# Reviewing a minibinder against a Pseudomonas inclusion body protein

The target is an inclusion body protein from Pseudomonas.

Target sequence: MPQDSFDRHLLFILDSETLLANHPTPSVSADSPTATQARHLFIQGGRPEHWQGPDRQPFSFSAQPGDNLHIRCAPIALRGENLFFVHDLQVLDNAILAPAKASTRPGVRLPRPRFDNPLELETEMADDYFWESRLNAHGRTGVDLRFALLKNDGSILGYFSMALELDFQP

Starting binder sequence: MSLEDYFAILKKLFALLEELDLDSAEAVLIKEEIIQVLIKSARKDYKENPEKFSEEFKEYVKKEVKKFFGNSELYDFIFE

Structure prediction before any mutation:
């Protein structure tokens, strides 16, 4: 009998400033990305009690088979100098986590504080880009990311890859 | 931005987060906004002028980050 499924929203946060400093001449070809290490990534989301340890590798997260993961990516960069765009998210063990699929929700309402009037919010409409995958079983799987870092004008700073491991527990 | 501006913005964002289901998409998007304020703005200002940020502000951020982000290294990344 199927049980309740639950959407689990994860935020992958890249320390892009440190990553770029460690790779002064990154690849300009998406087919030959510069390999990086998972230590540049934080993962956040959900209730704090669902996390079994710190928000860096190794990641251990409480979730149940049938849950749907929604993975969003954001950079940590001073004044937003760059964008973090994951163009491939490959799950290595599909017995644990289904193949991932990119999705977009257009027109999401985001409340933003107003700096000139902090008692008021303004609503901003934005596209919500994320990767979806269904959890099939508890356990650990590798995940390979391929991503680009871009300047705000859209020009490519570099292409990168990162191997990480996600652990899903009851 | 002034220290007062940081307090006002973060109090509003954490108040929004307080009212949301932390398992929702909306909550994670608010968390992203908090991270943007803390990292894209406050960390830069702190690195340039640490005296701008009172111990009261740093304790406030530490407390709220622990409450909503859990055992996170985010506070240390900003202020250490």
């Amino acid at each position: 009998m199927p049980q309740d499924s639950f959407d689990r929203h994860l935020l992958f946060i890249l320390d892009s400033e440190t990553l770029l400093a460690n790779h002064p001449t990154p690849s300009v070809s998406a087919d030959s990305p510069t390999a990086t290490q998972a230590r540049h990534l934080f993962i956040q989301g959900g209730r704090p009690e669902h996390w079994q340890g710190p928000d860096r590798q190794p990641f251990s997260f409480s979730a149940q088979p049938g849950d749907n993961l929604h993975i969003r990516c954001a950079p940590i960069a001073l004044r937003g100098e760059n964008l973090f765009f994951v163009h491939d998210l490959q799950v290595l063990d599909n017995a644990i986590l289904a193949p991932a699929k990119a999705s977009t929700r257009p027109g999401v309402r985001l409340p933003r504080p107003r700096f000139d009037n902090p008692l008021e919010l303004e609503t901003e409409m934005a596209d919500d880009y994320f990767w979806e995958s269904r959890l099939n079983a508890h356990g650990r799987t590798g995940v390979d990311l391929r991503f680009a870092l871009l300047k705000n004008d859209g020009s490519i700073l570099g292409y990168f890859s990162m191997a990480l491991e996600l652990d899903f527990q009851p | 931005m002034s220290l007062e501006d940081y307090f006002a913005i973060l109090k509003k964002l954490f108040a929004l987060l307080e009212e949301l289901d932390l398992d929702s998409a909306e909550a994670v998007l608010i968390k992203e906004e908090i991270i943007q304020v803390l990292i894209k703005s406050a960390r830069k200002d702190y690195k340039e002028n640490p005296e701008k940020f009172s111990e009261e502000f740093k304790e406030y951020v530490k407390k709220e980050v622990k409450k909503f982000f859990g055992n996170s290294e985010l506070y240390d990344f900003i202020f250490e």

All structures and binding effects described here are computed estimates that only experiments could confirm.

## Trial 1: Ile30Gln and Glu33Gly

When Ile30Gln and Glu33Gly are modeled in the starting binder, the complex with the target is greatly destabilized. Both positions lie in the binder's second helix, where Ile30 packs against target Pro111 and Glu33 forms a salt bridge with target Arg112. The variant has no reliable bound arrangement. It gives up a hydrophobic side chain and a charge pair, and glycine tends to loosen helices, so either swap could be responsible. The starting sequence remains the working design.

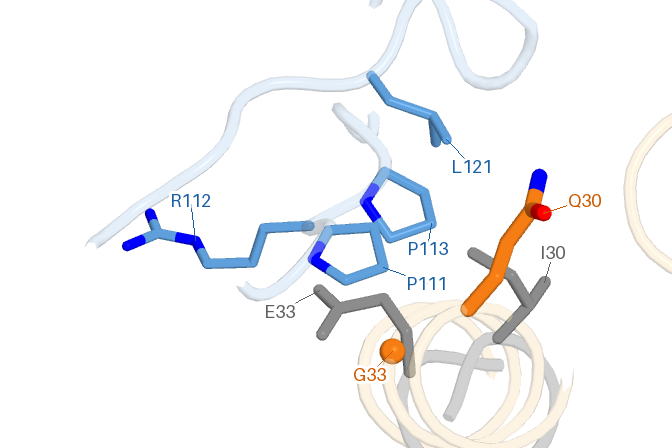
Ile30Gln and Glu33Gly near target Pro111, Arg112, Pro113 and Leu121, with old side chains in gray, new ones in orange and target residues in blue. Dashes in these pictures mark polar contacts in a single prediction; the description keeps to bonds found in a majority of the models.

## Trial 2: Lys31Met and Lys67Tyr

Predicted binding under Lys31Met and Lys67Tyr is severely impaired. Binder Lys31, in the second helix, hydrogen bonds to the backbone of target Gly46, while Lys67, in the third, only grazes target Pro48. Methionine's side chain cannot donate that bond, a plausible cost, but without a trustworthy placement for the variant this stays an inference. Both lysines are retained.

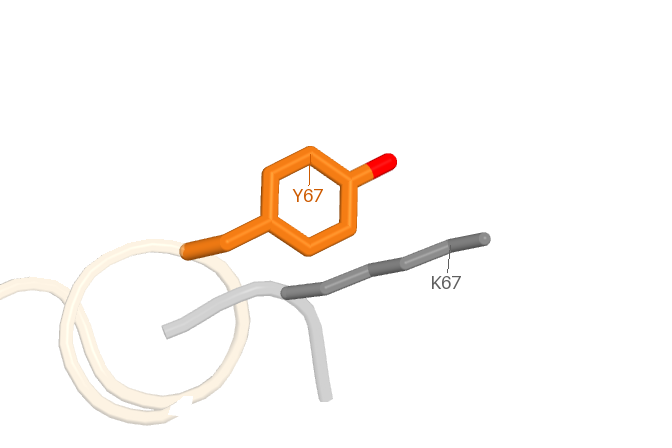
Lys67Tyr, with the variant laid onto the earlier design's pose and no target residue near enough to draw.

## Trial 3: Ala25Asn and Lys44Ile

The computed verdict on Ala25Asn with Lys44Ile is much weaker binding. Early in the binder's second helix, Ala25 brushes target His9, Arg72 and Arg105, whereas asparagine packs on His9 and hydrogen bonds to Arg72. At the helix's other end, Ile44 keeps the lysine's contact with target Leu78 and adds Arg79. These gains do not explain the loss, although asparagine suits a helix less well than alanine. Neither swap is kept.

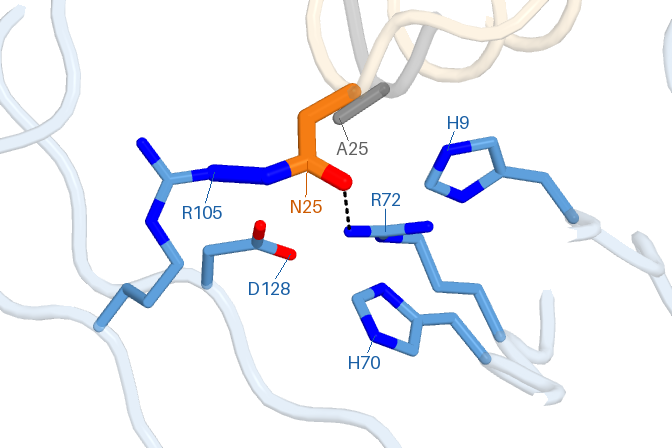
Ala25Asn beside target His9, Arg72, Arg105 and Asp128.

## Trial 4: Lys40Glu and Phe77Tyr

Where Lys40Glu and Phe77Tyr are made, predicted affinity is roughly preserved. In the binder's second helix, Lys40 rests on target Leu78. Glutamate lies along target Ile76, Ala77 and Leu78 and hydrogen bonds to the backbone of the last two. In the fourth helix, Tyr77 retains the phenylalanine's packing on target Asp15 and Phe42 and hydrogen bonds to Asp15, but loses Ile76. The new polar bonds may only repay the cost of shedding water and that hydrophobic contact. The working design is unchanged.

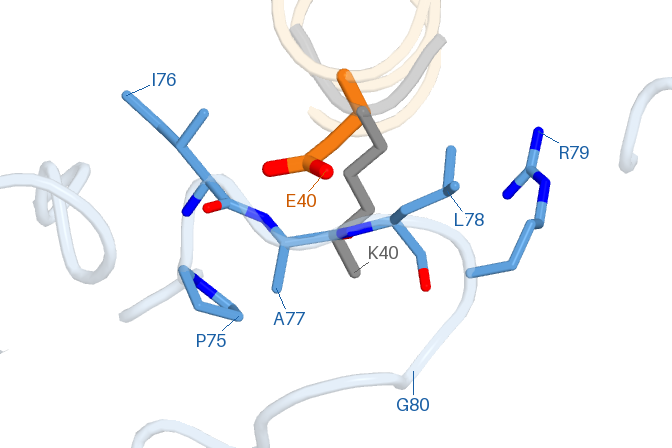
Lys40Glu against the target stretch from Pro75 to Gly80.

## Trial 5: Ile9Phe and Ala25Tyr

When Ile9Phe and Ala25Tyr are modeled, the complex is strongly destabilized. Phe9, in the binder's first helix, extends the isoleucine's contact with target Pro113 to Pro118. Tyr25 packs on target His9 and Arg72 and hydrogen bonds to Asp128.

Elsewhere, binder Lys31 gains target Gln44, but binder Leu16 leaves target Pro111, binder Glu32 leaves target Ala74, and binder Asp21 loses its salt bridge to target Arg47. The rings may be pushing the binder out of position. Both larger residues tried at position 25 accompany large losses, hinting that space is limited there. The pair is discarded.

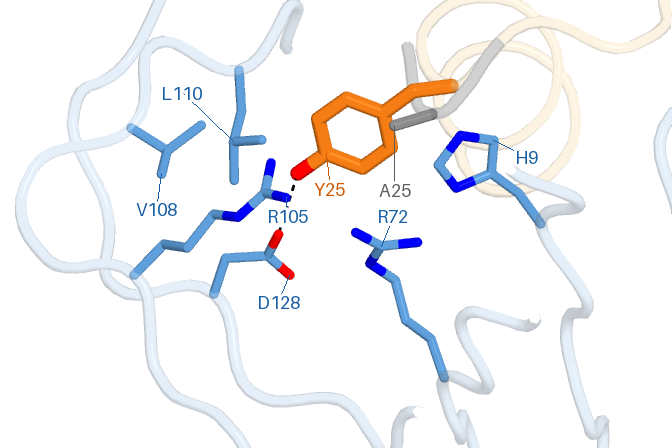
Ala25Tyr among target His9, Arg72, Arg105, Val108, Leu110 and Asp128.

## Trial 6: Lys12Gln and Val28Ile

Binding to the target under Lys12Gln and Val28Ile is predicted to improve. In the binder's first helix, Gln12 packs on target Leu121 as lysine does, while the backbone hydrogen bond shifts from target Leu119 to Pro118. In the second helix, Ile28 keeps the valine's contacts with target His9 and Leu11 and also reaches Gly45 and Arg72. Binder Glu73 stops packing on target Arg56.

Isoleucine's extra carbon may fill spare room, and glutamine can bond to backbone without burying a charge. Their contributions cannot be separated, and both enter the working design.

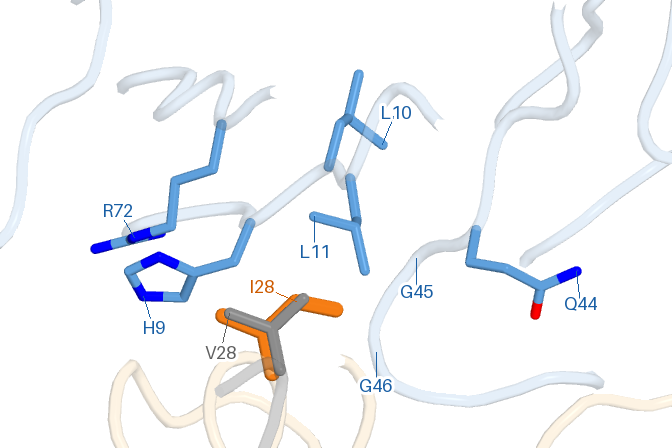
Val28Ile near target His9, Leu11, Gly45 and Arg72.

## Trial 7: Gln12Tyr and Lys44Val

For Gln12Tyr with Lys44Val, the modeled binding verdict is worse. Binder Tyr12 still lies against target Leu121 but forfeits the hydrogen bond to the Pro118 backbone. Binder Leu13 and Leu16 also lose their packing on target Leu121 and Pro111, respectively. Neither lysine nor valine at binder position 44 has a lasting target contact here, which points toward position 12, though valine could also weaken the second helix. Gln12 and Lys44 stay.

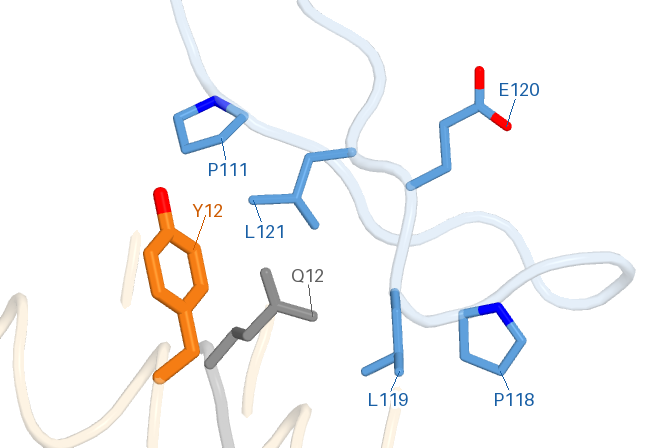
Gln12Tyr beside target Pro111 and the loop from Pro118 to Leu121.

## Trial 8: Arg43Ala and Phe68Tyr

With Arg43Ala and Phe68Tyr in place, expected affinity holds about steady. Arg43, late in the binder's second helix, has no persistent partner in this working design, and alanine merely skims target Leu78. In the third helix, either ring at position 68 only brushes target Gly46 and Pro48. Binder Gln12 gains a bond to the target's Leu119 backbone, while binder Ile9 loses target Phe115. Such marginal positions seem tolerant of these swaps, and neither is adopted.

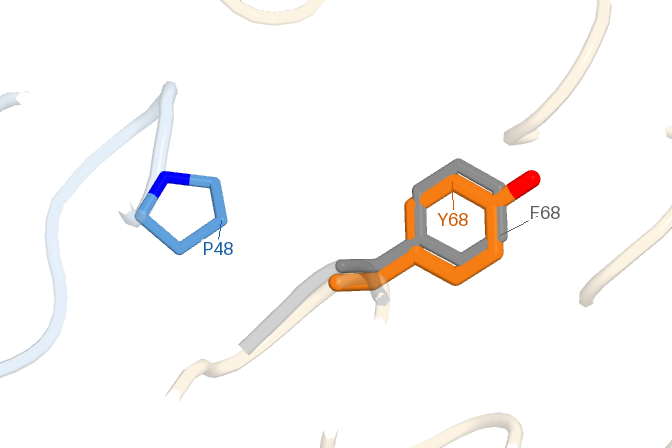
Phe68Tyr near target Pro48.

## Trial 9: Phe69Val and Leu74Ala

Modeling Phe69Val with Leu74Ala leaves the complex greatly destabilized. Phe69, in the binder's third helix, packs on target Gln44, and Leu74, in the fourth, covers target Phe42 and Gln44. With both shortened, the binder finds no dependable position on the target. Alanine may leave a hollow over Phe42, or the pair may disturb the binder's own fold. The result does not show that both large residues are needed. The working design stands.

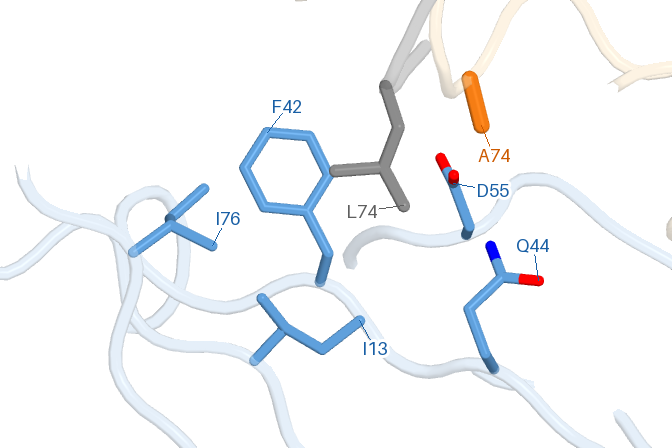
Leu74Ala, with the variant laid onto the earlier design's pose, near target Ile13, Phe42, Gln44, Asp55 and Ile76.

## Trial 10: Leu29Phe and Glu32Arg

Under Leu29Phe and Glu32Arg, computed binding is improved. Both sit in the binder's second helix. Leu29 contacts only target Leu110, whereas phenylalanine also spans Arg72, Val108 and Asp128. Arg32 packs on target Leu11 and Ala74 just as glutamate does, with no new salt bridge. Binder Asp23 and Ile28 give up packing on target Arg47 and Gly45, respectively.

The ring's broader coverage is the most visible explanation, but the charge reversal is not tested alone and may contribute. Both swaps are carried forward.

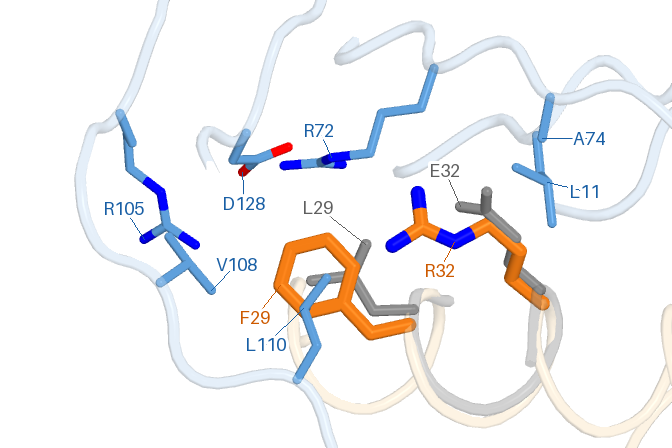
Leu29Phe and Glu32Arg with target Leu11, Arg72, Ala74, Val108, Leu110 and Asp128.

## Trial 11: Gln12Gly and Phe69Trp

The predicted verdict for Gln12Gly and Phe69Trp is far poorer binding. Glycine strips away binder Gln12's packing on target Leu121 and its bonds to the backbone of Pro118 and Leu119. Binder Trp69 packs on target Gln44 and Trp51 like the phenylalanine and adds a hydrogen bond to Gln44, but loses a backbone bond with Trp51.

Binder Asn71 also loses its bond to Trp51, binder Leu16 leaves target Pro111, and binder Glu33's salt bridge to target Arg112 breaks. Losing the first helix's anchor is a likely cause, though tryptophan's bulk may add to it. Neither swap is retained.

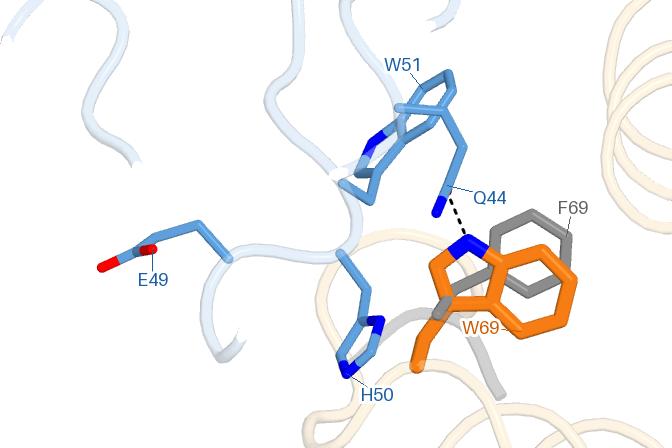
Phe69Trp near target Gln44, Glu49, His50 and Trp51.

## Trial 12: Ser24Asn and Ser41Leu

Where Ser24Asn and Ser41Leu are introduced, modeled affinity falls sharply. Binder position 24, in the loop before the second helix, just grazes target His9 either way. Within that helix, Leu41 loses the serine's faint contact with target Leu78.

The neighbors rearrange: binder Arg43 gains salt bridges to target Asp15 and Glu17, while binder Lys40 loses Glu17 and Ile76, and binder Ile39 loses target Trp51. Binder Gln12 gains target Glu120. These exchanges do not readily explain so large a drop. Both serines stay.

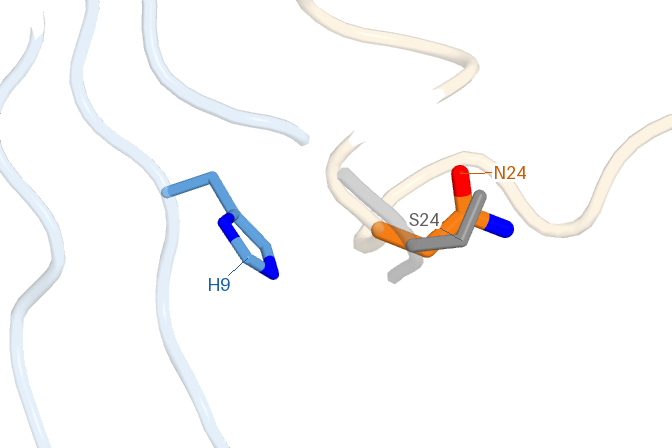
Ser24Asn next to target His9.

## Trial 13: Leu13Met and Leu22Arg

Once Leu13Met and Leu22Arg are modeled, the complex is heavily destabilized. Leu13, in the binder's first helix, packs on target Leu121, and Leu22, in the following loop, lightly touches target Glu49. No credible bound structure emerges for the variant. Arginine would bring positive charge near target Arg47, so repulsion is possible, as is poorer packing by the flexible methionine. The working design keeps both leucines.

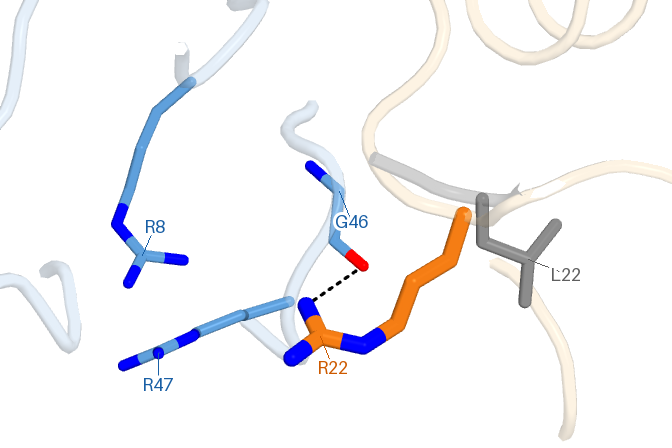
Leu22Arg near target Arg8, Gly46 and Arg47.

## Trial 14: Arg32Lys and Lys40Ile

Predicted binding under Arg32Lys and Lys40Ile is impaired. Binder Lys32 preserves the arginine's charge and its packing on target Leu11 and Ala74. Binder Ile40 covers target Ile76, Ala77 and Leu78, gaining Ala77 but surrendering the lysine's salt bridge with target Glu17. That bridge is an obvious suspect, yet Lys40Glu also removes the positive charge in an earlier pair with little predicted effect. Side-chain shape at either position may matter instead. Both swaps are set aside.

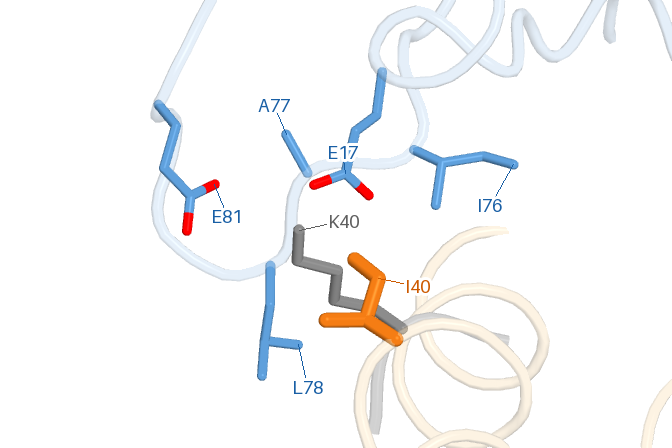
Lys40Ile among target Glu17, Ile76, Ala77, Leu78 and Glu81.

## Trial 15: Lys40Pro and Phe69Ser

The computed binding verdict on Lys40Pro with Phe69Ser is an improvement. Binder Pro40 touches target Ile76, Ala77 and Leu78 and loses the Glu17 bridge, just as isoleucine does, so that bridge looks dispensable. Binder Ser69 replaces the ring's packing on target Gln44 with a hydrogen bond.

Binder positions 35, 39, 69 and 71 all release target Trp51. In exchange, binder Asp21 and Glu33 form salt bridges with target Arg47 and Arg79, respectively, and binder Leu22 packs on Arg47. Proline usually strains a helix, but here a bend, the smaller residue at 69, or both may let the binder settle differently. The pair joins the working design.

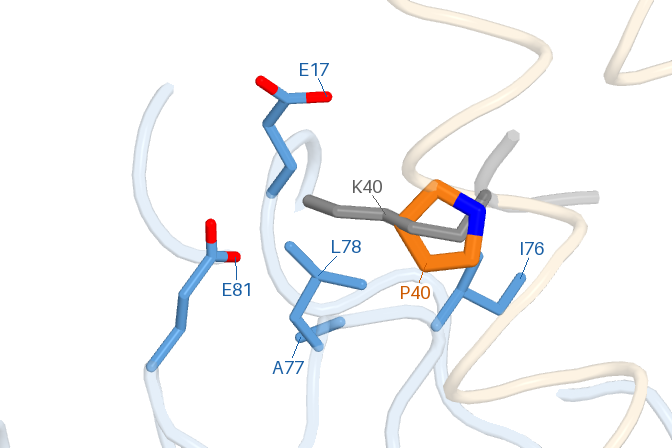
Lys40Pro with target Glu17, Ile76, Ala77, Leu78 and Glu81.

## Trial 16: Ser41Met and Ser69Phe

Where Ser41Met and Ser69Phe are made, predicted affinity slips. Binder Met41 packs on target Leu78 and Phe115, where serine only brushes Leu78. Restoring binder Phe69 trades the hydrogen bond to target Gln44 for packing.

Binder Ser72 loses its own bond to Gln44, and binder Val37 and Glu73 leave target Pro113 and Pro54, respectively. Binder Gln36 gains target Pro75, but binder Arg32 moves close to the like-charged target Arg72. The result fits a preference for serine at 69, at 41, or at both, and both serines remain.

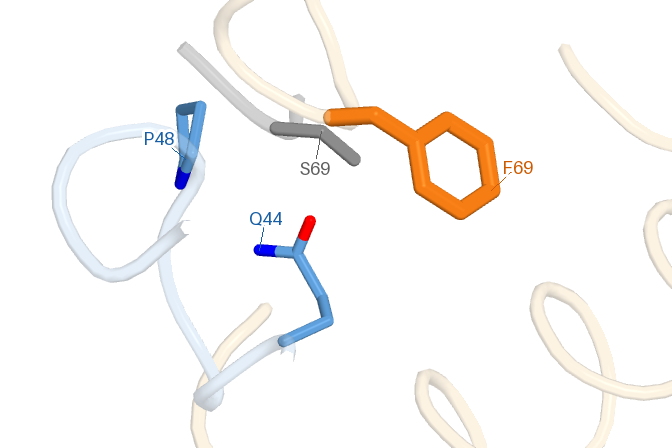
Ser69Phe beside target Gln44 and Pro48.

## Trial 17: Arg32Met and Gln36Glu

When Arg32Met and Gln36Glu are modeled, the complex is destabilized. Binder Met32 keeps the packing on target Leu11 and Ala74. Every residue tried there makes those contacts, so they cannot explain any preference.

One helical turn along, binder Gln36 packs on target Ala74 and Arg79 and hydrogen bonds to the Ala77 backbone. Glutamate packs on Ala74 and Pro75 and forms a backbone-to-backbone bond with Arg79, but loses the Ala77 bond, perhaps because it lacks glutamine's amide donor. Binder Leu13 replaces Leu16 on target Leu121, and binder Val37 leaves target Pro113. Neither swap is kept.

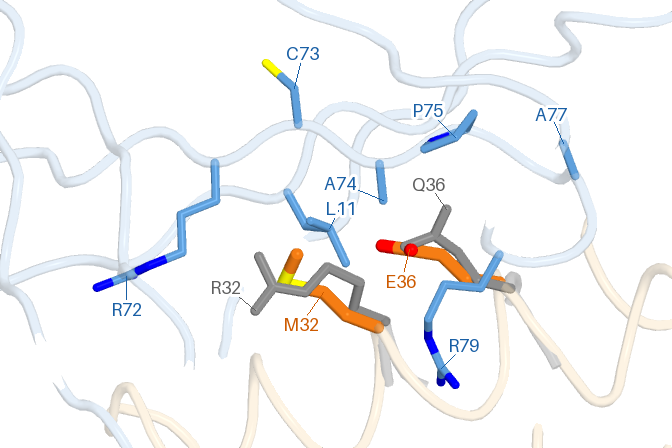
Arg32Met and Gln36Glu near target Leu11, Arg72, Ala74, Pro75, Ala77 and Arg79.

## The resulting design

The best design overall comes from trial 15 and carries Lys12Gln, Val28Ile, Leu29Phe, Glu32Arg, Lys40Pro and Phe69Ser. Its interface is modeled with confidence, and it is predicted to bind far better than the starting binder.

Final binder sequence: MSLEDYFAILKQLFALLEELDLDSAEAIFIKREIIQVLIPSARKDYKENPEKFSEEFKEYVKKEVKKFSGNSELYDFIFE

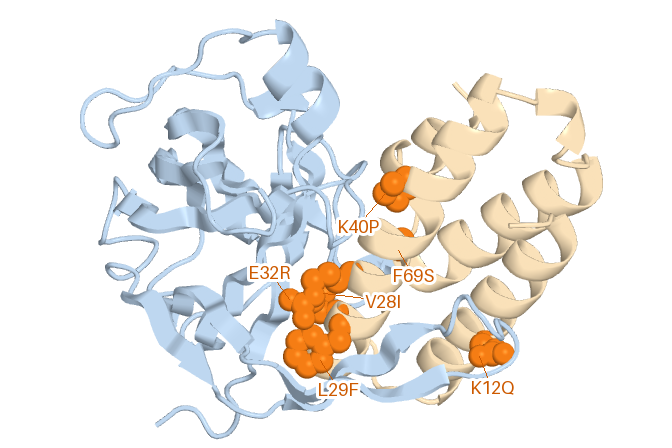
The whole final complex, with the target in pale blue, the binder in pale orange and side chains that differ from the start as orange spheres.

## What this target wants from a binder

Because every trial pairs two swaps, single-position preferences are inferences. The predictions favor a second helix that carries the interface with closely fitted nonpolar side chains: Ile28 on target His9 and Leu11, Phe29 over target Val108 and Leu110, Ile30 on target Pro111, and Pro40 against target Ile76 to Leu78. Binder Arg32 lies over target Leu11 and Ala74, and binder Leu74 covers target Ile13, Phe42 and Ile76.

Among polar residues, they favor binder Gln12 and Gln36 for bonding to exposed target backbone, and a small hydrogen-bonding Ser69 facing target Gln44. Acidic binder residues meet the target's arginines: Asp21 and Asp23 at Arg47, Glu33 at Arg79, and Glu73 at Arg56.

The predictions argue against enlarging binder Ala25 or Ser41, putting glycine at 12 or 33, shortening Leu74, replacing Lys31 with methionine, or adding positive charge near target Arg47. Extra local contacts repeatedly accompany weaker predicted binding, so each swap is best judged by how the whole interface responds.